# An antibody Fv against a colicin D immunity domain protein

## The starting interface

The starting design was an antibody Fv placed against a colicin D immunity protein domain-containing protein from an unclassified Dehalobacter. The target sequence may represent one domain of that protein. All structures and binding effects here were computed, not measured, and may be mistaken.

Target: MSRDEIIAIFVGLLKKYIFEGVDRYEIVDELIEKIDINEIYSSDDFVISDCFYAIKHLTEDKYETSINELKYFLECFEGLREYNLEEKNNVITQK

Starting design: VH: EVQLVESGGGLVQPGGSLRLSCAASGFTFSRAAIHWVRQAPGKGLEWVASIVIKSGSTYYADSVKGRFTISADTSKNTAYLQMNSLRAEDTAVYYCARFDYLSTTKALDYWGQGTLVTVSS VL: DIQMTQSPSSLSASVGDRVTITCRASQSINSRLAWYQQKPGKAPKLLIYSASNLQSGVPSRFSGSRSGTDFTLTISSLQPEDFATYYCQQSYGLPWTFGQGTKVEIK

In silico complex, binder last:
């Protein structure tokens, strides 16, 4: 599976959750169905693994991954922002 | 040939509304993002709003958030900017511009000629 | 927000002069920097993307360079059609921001 194909799946899931209100358990189910974690691990691009786990963690504890973090990823994948982990953490805490 | 044509500008009183159109041709509309950039008379350029056509994602400058709505009709290859609660500081030439977010260019490579919006009491 | 500071705000030059315009970002933006040319009554036109790449159809006398957060647009030999206002713009993060512009006038 190419990087562009993985990104297209992420964008679809992010939009479903952020804008369409699709239930977080359905989002994670679709993530796991469409993307093998071994393809994520073999990626040299940290933004891919960071986004995969951000989505997967929507169902992992008492708190969802914040909507600001998911919006940050969507902006990155749509070319409107360049990914940087330190900046992501700053944007999440400010918004 | 890539073309973007803005329309719908005009004179409006403060508090009024106006809808701008950006008709696109010569490229795959669904591959692009359309951005509105404005320029007040004698001033520089200010990014206003964006729509990523394929995803439908929309983004706004803080100065227009809640008042302006960007949208698109893919059957007409046209983007729109609905401007409500207009203020004098919204007076500007409004340009629409293309961003091919799937390319490595990462810039506004084609612009329309602009449409003037004047908000005057 | 990322501030883009251009200098100079204006300059006067003669045909044949080498012209240099600078733009400084308030933080790292990598190479997500574009240069536009705007003539009176016209829309901006893309000249340079990704800090140093020449857009198709733009004359080779235009060039761009980066040193850290400092970006430079150079016109190696100014031509009559180059009298215009020039803007830098970052695409590193929203809101996308422009420099205030540099007006290049005939001397």
């Amino acid at each position: 599976m190419s990087r562009d194909e993985i990104i297209a799946i992420f964008v679809g899931l992010l939009k479903k959750y952020i804008f369409e209100g699709v239930d977080r358990y359905e989002i994670v189910d679709e993530l796991i169905e469409k993307i093998d974690i071994n393809e994520i691990y073999s990626s040299d691009d940290f933004v891919i693994s960071d986004c995969f786990y951000a989505i997967k963690h929507l169902t992992e504890d008492k708190y969802e991954t914040s909507i600001n973090e998911l919006k940050y990823f969507l902006e990155c994948f749509e070319g409107l922002r360049e990914y940087n982990l330190e900046e992501k953490n700053n944007v999440i805490t400010q918004k | 040939e890539v073309q973007l044509v803005e329309s719908g500008g005009g004179l409006v009183q403060p508090g009024g509304s106006l809808r701008l159109s950006c008709a696109a041709s010569g490229f795959t509309f669904s591959r692009a993002a359309i951005h509105w950039v404005r320029q007040a008379p004698g001033k520089g350029l200010e990014w206003v709003a964006s729509i990523v056509i394929k995803s439908g994602s929309t983004y706004y400058a803080d100065s227009v958030k809640g008042r302006f709505t960007i949208s698109a009709d893919t059957s007409k290859n046209t983007a729109y900017l609905q401007m409500n609660s207009l203020r004098a500081e919204d007076t500007a030439v409004y340009y629409c511009a293309r961003f091919d977010y799937l390319s490595t260019t990462k810039a506004l490579d084609y612009w329309g000629q602009g449409t003037l919006v004047t908000v005057s009491s | 927000d990322i501030q883009m500071t251009q200098s100079p705000s204006s300059l006067s030059a003669s045909v044949g002069d080498r012209v240099t315009i600078t733009c400084r970002a308030s933080q790292s933006i990598n190479s997500r920097l574009a240069w536009y040319q705007q003539k009176p009554g016209k829309a901006p036109k893309l000249l340079i993307y990704s800090a140093s790449n020449l857009q198709s159809g733009v004359p080779s006398r235009f060039s761009g360079s980066r040193s850290g957060t400092d970006f430079t647009l150079t016109i190696s030999s100014l031509q009559p059609e180059d009298f215009a206002t020039y803007y830098c713009q970052q695409s590193y993060g929203l809101p996308w921001t422009f420099g205030q512009g540099t007006k290049v006038e005939i001397k």

Numbering is sequential along each chain. Antibody residues are marked heavy or light, and unmarked residues belong to the target.

The heavy chain lay mainly on the target's helices. Heavy Ser55 reached Lys15 and Glu78, heavy Val52 and Tyr101 rested on Glu78, and heavy Tyr59 covered Glu75 and Leu80. The adjoining target loop met heavy Phe99 and light Arg32 at Gly79, light Leu94 and Trp96 at Leu80, and light Asn30 and Tyr92 at Glu82. Light Leu94 also touched Glu75, and light Gln27 hydrogen-bonded to Glu87.

Each mutant was built from and compared with the incumbent, the best design up to that point.

## The heavy-chain loops and light position 30

The first mutant changed heavy serine 55 to leucine and heavy tyrosine 101 to serine. The serine had packed against Lys15, with hydrogen bonds to it through the backbone and to Glu78, while the tyrosine lay on Glu78. The pair was predicted to be strongly deleterious, and no reliable pose emerged. Crowding by leucine or loss of the aromatic ring could have been responsible.

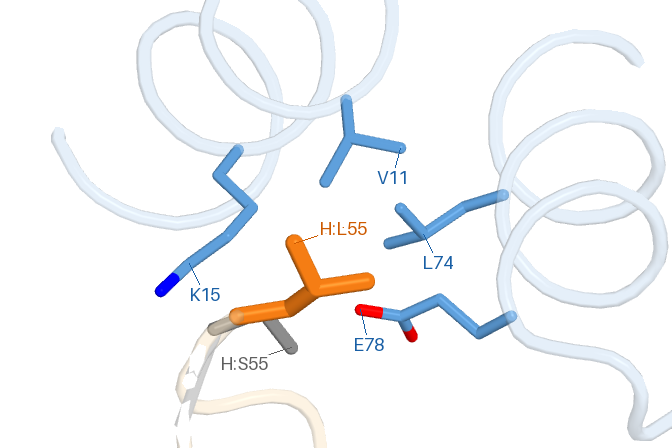
Heavy serine 55 to leucine on the earlier pose, near Lys15, Leu74 and Glu78, with the old side chain gray, the new one orange and target residues blue. Throughout, dashed lines are the polar contacts of just the one model drawn; the text follows the consensus of the predictions, so the two can differ.

Heavy tyrosine 101 to leucine was combined with light asparagine 30 to serine, replacing the ring on Glu78 and an amide that packed against and hydrogen-bonded to Glu82. This mutant ranked lower, and its placement was uncertain. Both side chains became shorter, so either might have lost hold of its glutamate.

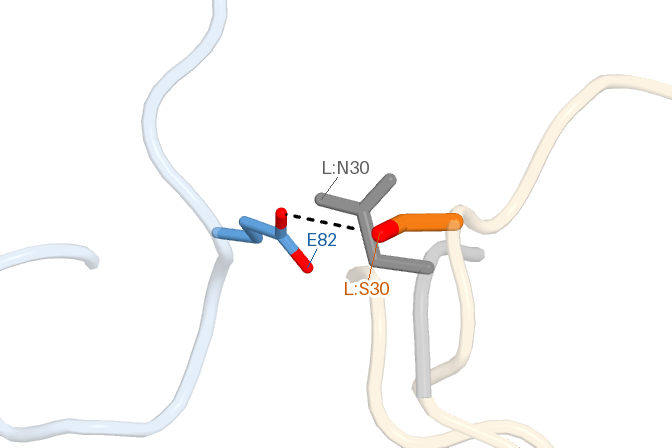
Light asparagine 30 to serine, beside Glu82.

Heavy serine 55 to valine, made alone, replaced the small polar residue between Lys15 and Glu78. It was predicted to stabilize the complex greatly and became the incumbent. Valine gave up the serine's hydrogen bonds but packed against Lys15, Phe19 and Leu74. Heavy Lys54 gained a backbone hydrogen bond to Lys15, and heavy Ser57 settled against Phe19. The aromatic ring, the leucine and the hydrocarbon stem of the lysine probably formed a nonpolar patch better served by methyl groups than by a hydroxyl.

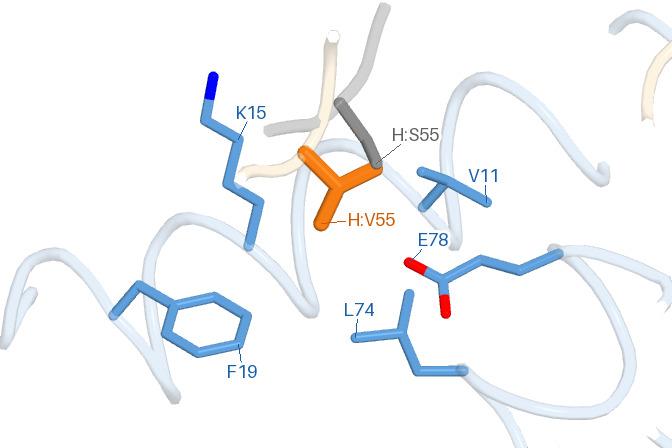
Heavy serine 55 to valine, among Val11, Lys15, Phe19, Leu74 and Glu78.

Heavy lysine 54 to tyrosine was paired with heavy valine 55 to serine, altering both the backbone link to Lys15 and the residue on the nonpolar patch. The result was computed to be highly unfavorable, with no dependable binding geometry. Returning to serine may have been enough to explain this, leaving the tyrosine's effect unknown.

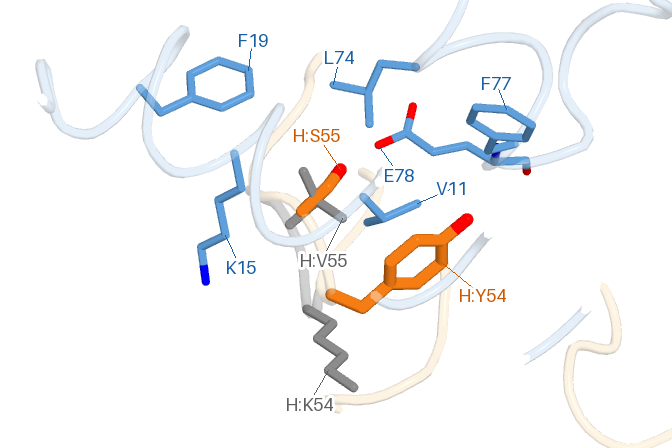
Heavy valine 55 to serine and lysine 54 to tyrosine on the earlier pose, near Lys15, Phe19, Leu74 and Glu78.

## The light chain along the Gly79–Glu82 loop

Light arginine 32 to lysine changed a residue that, in the incumbent, hydrogen-bonded to the Gly79 backbone and formed a salt bridge with Glu82. The mutant ranked far lower and could not be placed with confidence. Positive charge alone seemed insufficient. Arginine's broad guanidinium group can engage a backbone carbonyl and a carboxylate together, which is harder for lysine's single amino group.

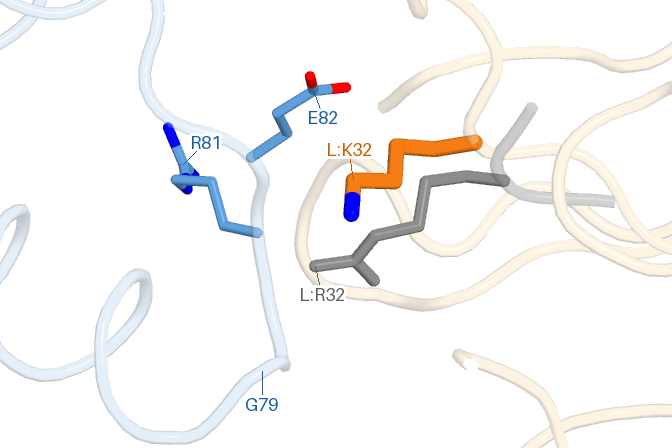
Light arginine 32 to lysine, with Gly79, Arg81 and Glu82.

Light tyrosine 92 to histidine altered a residue that paired backbone to backbone with Glu82, packed against Glu82 and Glu87, and hydrogen-bonded to Glu87. The edit was predicted to destabilize the complex severely. Histidine kept the hydrogen bonds but lost the packing, and light Trp96 lost its bond to the Leu80 backbone. The larger ring's coverage therefore appeared to matter, perhaps also by steadying the rest of CDR-L3.

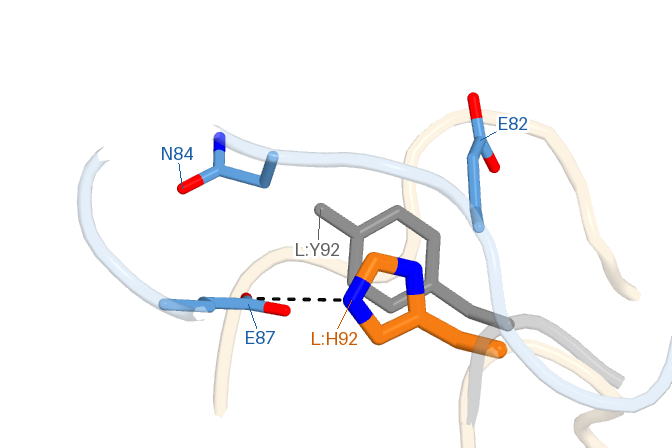
Light tyrosine 92 to histidine, near Glu82, Asn84 and Glu87.

Light glycine 93 to isoleucine added a side chain where the loop had only grazed Leu80 and Arg81. It was computed to be very unfavorable, and the complex had no well-defined arrangement. Sparse contact need not mean spare room: glycine may have allowed a close approach or a backbone shape that isoleucine could not.

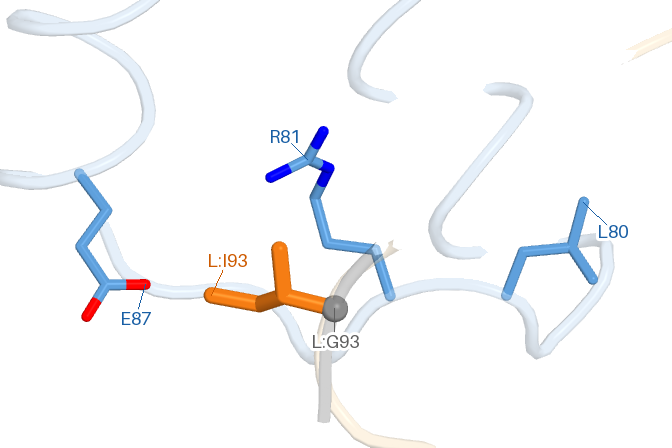
Light glycine 93 to isoleucine on the earlier pose, near Leu80, Arg81 and Glu87.

Heavy isoleucine 53 to proline came with light leucine 94 to isoleucine. The heavy residue had no persistent target contact, and the light one packed against Leu80. Together the edits were predicted to be beneficial, and both were carried forward. Light Ile94 kept the packing and added a hydrogen bond between its backbone and that of Leu80, while heavy Pro53 stayed out of contact. Branching near the backbone may have positioned CDR-L3, and proline may have stiffened CDR-H2, but their contributions were not separated.

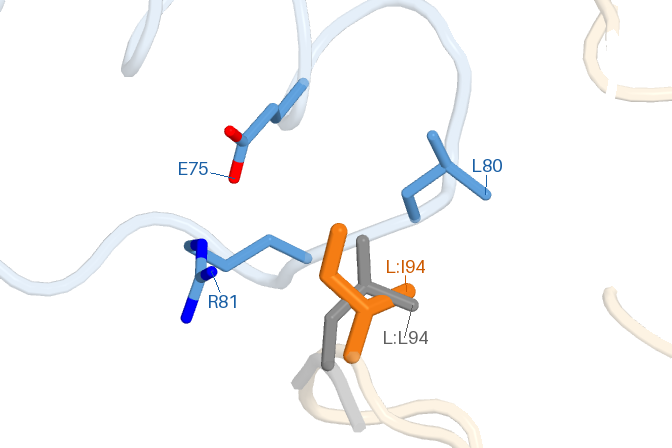
Light leucine 94 to isoleucine, with Glu75, Leu80 and Arg81.

## The surroundings of Glu78 and Glu82

Heavy valine 52 to leucine and light asparagine 30 to leucine changed a residue resting on Glu78 and a hydrogen-bond partner of Glu82. This mutant ranked much lower, without a trustworthy pose. Leucine could not supply the amide's hydrogen bond and may have been too long at heavy 52, so either edit could have been at fault.

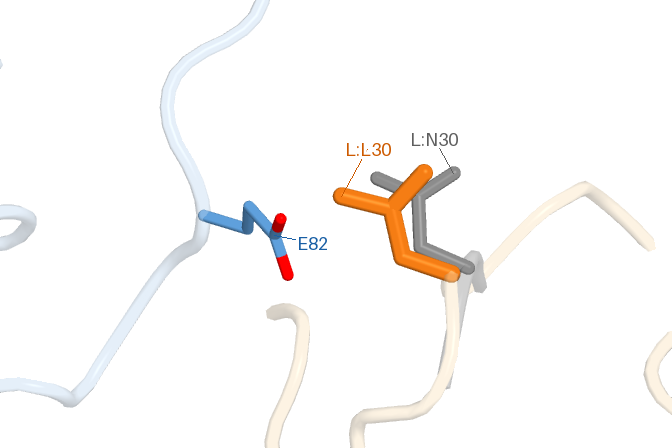
Light asparagine 30 to leucine on the earlier pose, beside Glu82.

Light tyrosine 92 to tryptophan enlarged the ring lying against Glu82 and Glu87. The edit was predicted to be severely deleterious, and the docking was unresolved. Given the histidine result, aromatic character alone did not seem sufficient. The indole may have been too wide, and it lacked tyrosine's terminal hydroxyl.

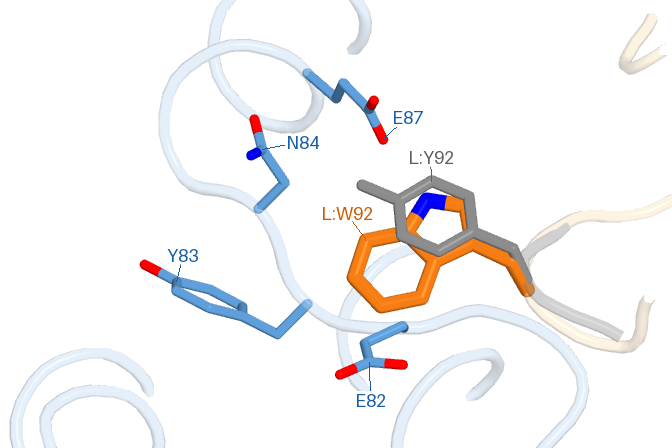
Light tyrosine 92 to tryptophan on the earlier pose, with Glu82, Tyr83, Asn84 and Glu87.

Heavy valine 52 to lysine put a positive charge where valine had packed against Glu78. It was computed to be strongly unfavorable and gave no reliable model of the complex. Although the charges were complementary, the space probably suited a compact side chain, a reading also consistent with the mutant that had leucine there.

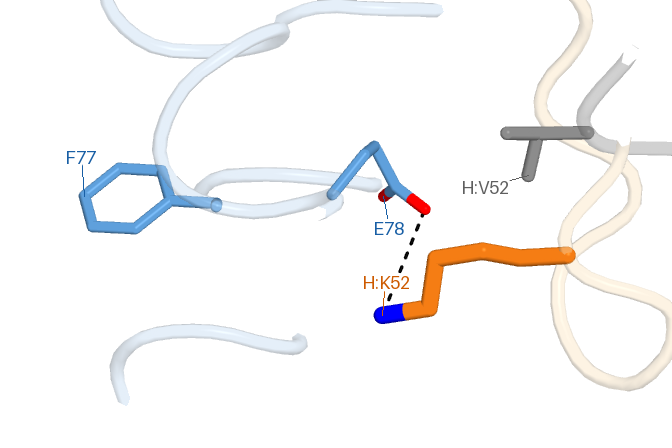
Heavy valine 52 to lysine, near Phe77 and Glu78.

Light arginine 32 to histidine replaced the side chain that bonded to the Gly79 backbone and both packed and paired its charge with Glu82. A large destabilization of the complex was predicted, and the pose was uncertain. Histidine is shorter and mostly uncharged at neutral pH, so, like lysine, it probably could not bridge the two target residues.

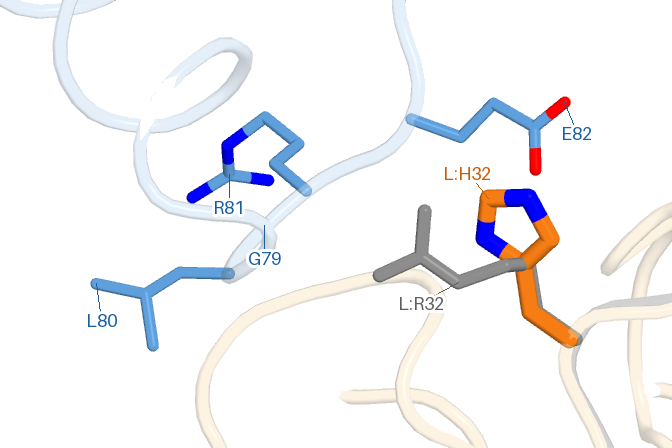
Light arginine 32 to histidine on the earlier pose, along the loop from Gly79 to Glu82.

## Heavy position 33 and the CDR3 loops

Heavy alanine 33 to serine added a hydroxyl to a CDR-H1 residue with no lasting target contact. The mutant ranked higher and became the incumbent. Serine made no steady contact either, but light Ile94 gained a backbone hydrogen bond to Arg81 and lost its packing on Leu80. A small rearrangement of neighboring loops was possible, though the contacts did not directly explain the gain.

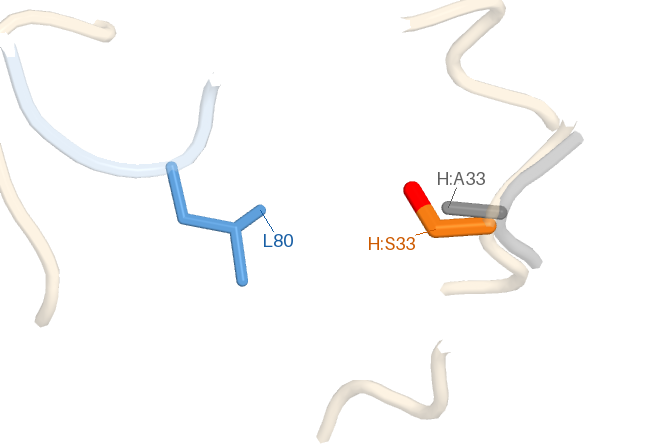
Heavy alanine 33 to serine, shown with Leu80.

Heavy phenylalanine 99 to lysine and light tyrosine 92 to lysine replaced the rings lying on Gly79 and on Glu82 and Glu87. The combination was predicted to be highly deleterious, and no convincing pose was found. Flexible, charged chains were probably poor substitutes for flat packing surfaces, even near acidic residues, although neither edit was tested alone.

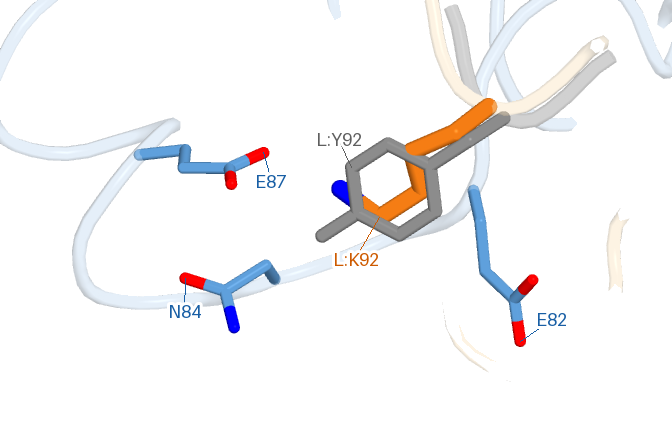
Light tyrosine 92 to lysine on the earlier pose, near Glu82, Asn84 and Glu87.

Light serine 91 to glycine accompanied light tyrosine 92 to leucine. The serine had only brushed Gly79 and Leu80, whereas the tyrosine engaged Glu82 and Glu87. The mutant ranked far below the incumbent, with its orientation in doubt. Leucine offered neither ring nor hydroxyl, and glycine may also have loosened the loop.

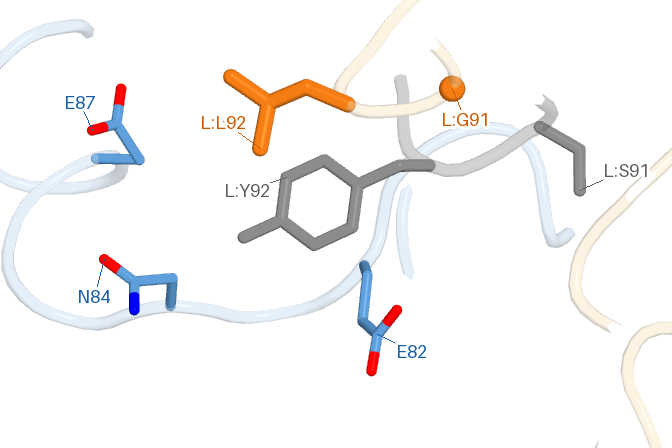
Light tyrosine 92 to leucine and serine 91 to glycine, with Glu82, Asn84 and Glu87.

Light tyrosine 92 to aspartate exchanged the ring against Glu82 and Glu87 for a short acid. It was predicted to destabilize the complex sharply, and no firm placement was obtained. Repulsion by the glutamates probably compounded the loss of packing surface.

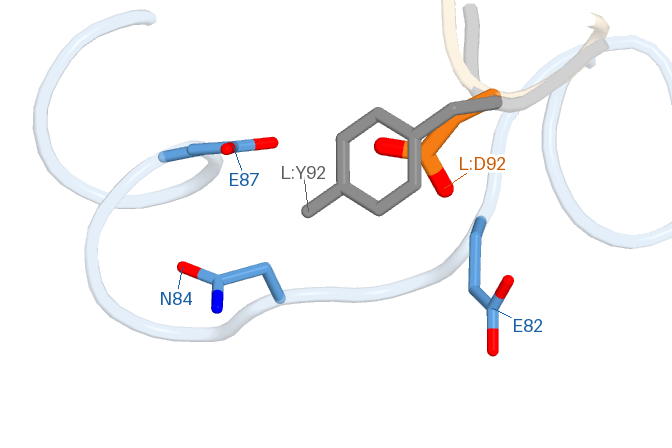
Light tyrosine 92 to aspartate on the earlier pose, near Glu82, Asn84 and Glu87.

## Light position 30 with heavy positions 53 and 101

Heavy proline 53 to isoleucine restored the original residue at a position without steady contact, while light asparagine 30 to serine shortened a partner of Glu82. The pair was computed to be unfavorable. Heavy Ile53 remained out of contact, and light Ser30 only skimmed Glu82, without the hydrogen bond. That loss was a plausible cause, but removing the proline could also have contributed.

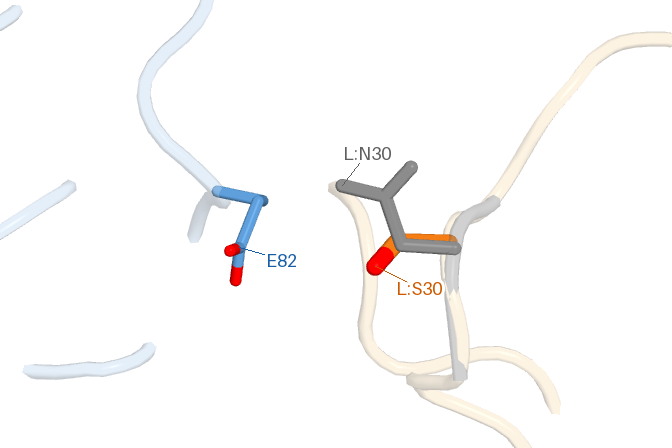
Light asparagine 30 to serine, shown with Glu82.

Heavy tyrosine 101 to phenylalanine and light asparagine 30 to glycine removed the hydroxyl from the ring on Glu78 and the whole side chain contacting Glu82. This mutant ranked lower. Heavy Phe101 still packed against Glu78 and light Ile94 regained its packing on Leu80, but light Gly30 had no stable contact. The missing amide seemed the likelier cause, although a role for the hydroxyl was not excluded.

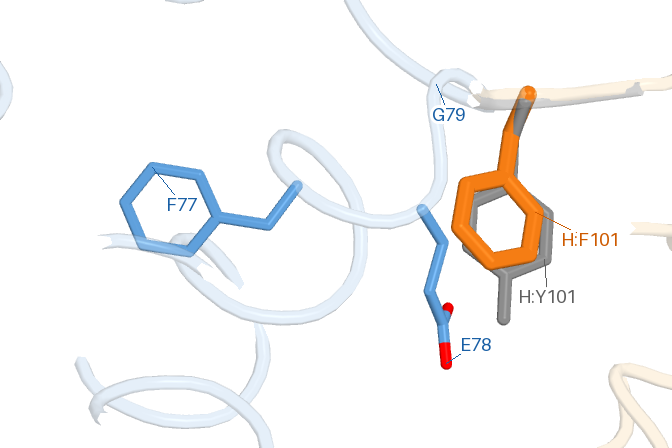
Heavy tyrosine 101 to phenylalanine, with Phe77, Glu78 and Gly79.

## The whole interface

The best design carried heavy alanine 33 to serine, heavy isoleucine 53 to proline, heavy serine 55 to valine and light leucine 94 to isoleucine. It ranked far higher than the starting design, and its interface was predicted with confidence.

Final design: VH: EVQLVESGGGLVQPGGSLRLSCAASGFTFSRASIHWVRQAPGKGLEWVASIVPKVGSTYYADSVKGRFTISADTSKNTAYLQMNSLRAEDTAVYYCARFDYLSTTKALDYWGQGTLVTVSS VL: DIQMTQSPSSLSASVGDRVTITCRASQSINSRLAWYQQKPGKAPKLLIYSASNLQSGVPSRFSGSRSGTDFTLTISSLQPEDFATYYCQQSYGIPWTFGQGTKVEIK

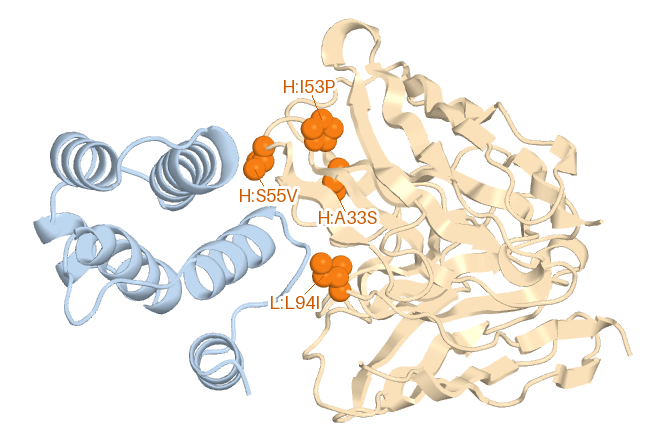
The final complex, with the target pale blue, the antibody pale orange and side chains that differ from the start as orange spheres.

On the helical side, the predictions favored a compact nonpolar residue against Lys15, Phe19 and Leu74, with valine at heavy 55 giving the largest gain. They also favored keeping heavy Val52 small. It packed on Glu78 along with heavy Tyr101, while heavy Ser57 and Tyr59 supplied hydrogen bonds to that glutamate. Heavy Ser33 helped without steady contact, whereas heavy Pro53 and light Ile94 were supported only as a pair.

Along the target loop, the predictions favored arginine at light 32 to bridge Gly79 and Glu82, tyrosine at light 92 to cover Glu82 and Glu87, and glycine at light 93. Heavy Phe99 lay on Gly79, and light Ile94 and Trp96 hydrogen-bonded to the Leu80 backbone. Asparagine at light 30 appeared worth keeping for its bond to Glu82, though it was never changed alone.

The changes to avoid, by these predictions, were replacing light Arg32 or Tyr92, even with similar residues, adding bulk at light 93 or heavy 52, and introducing lysine merely because a glutamate lay nearby.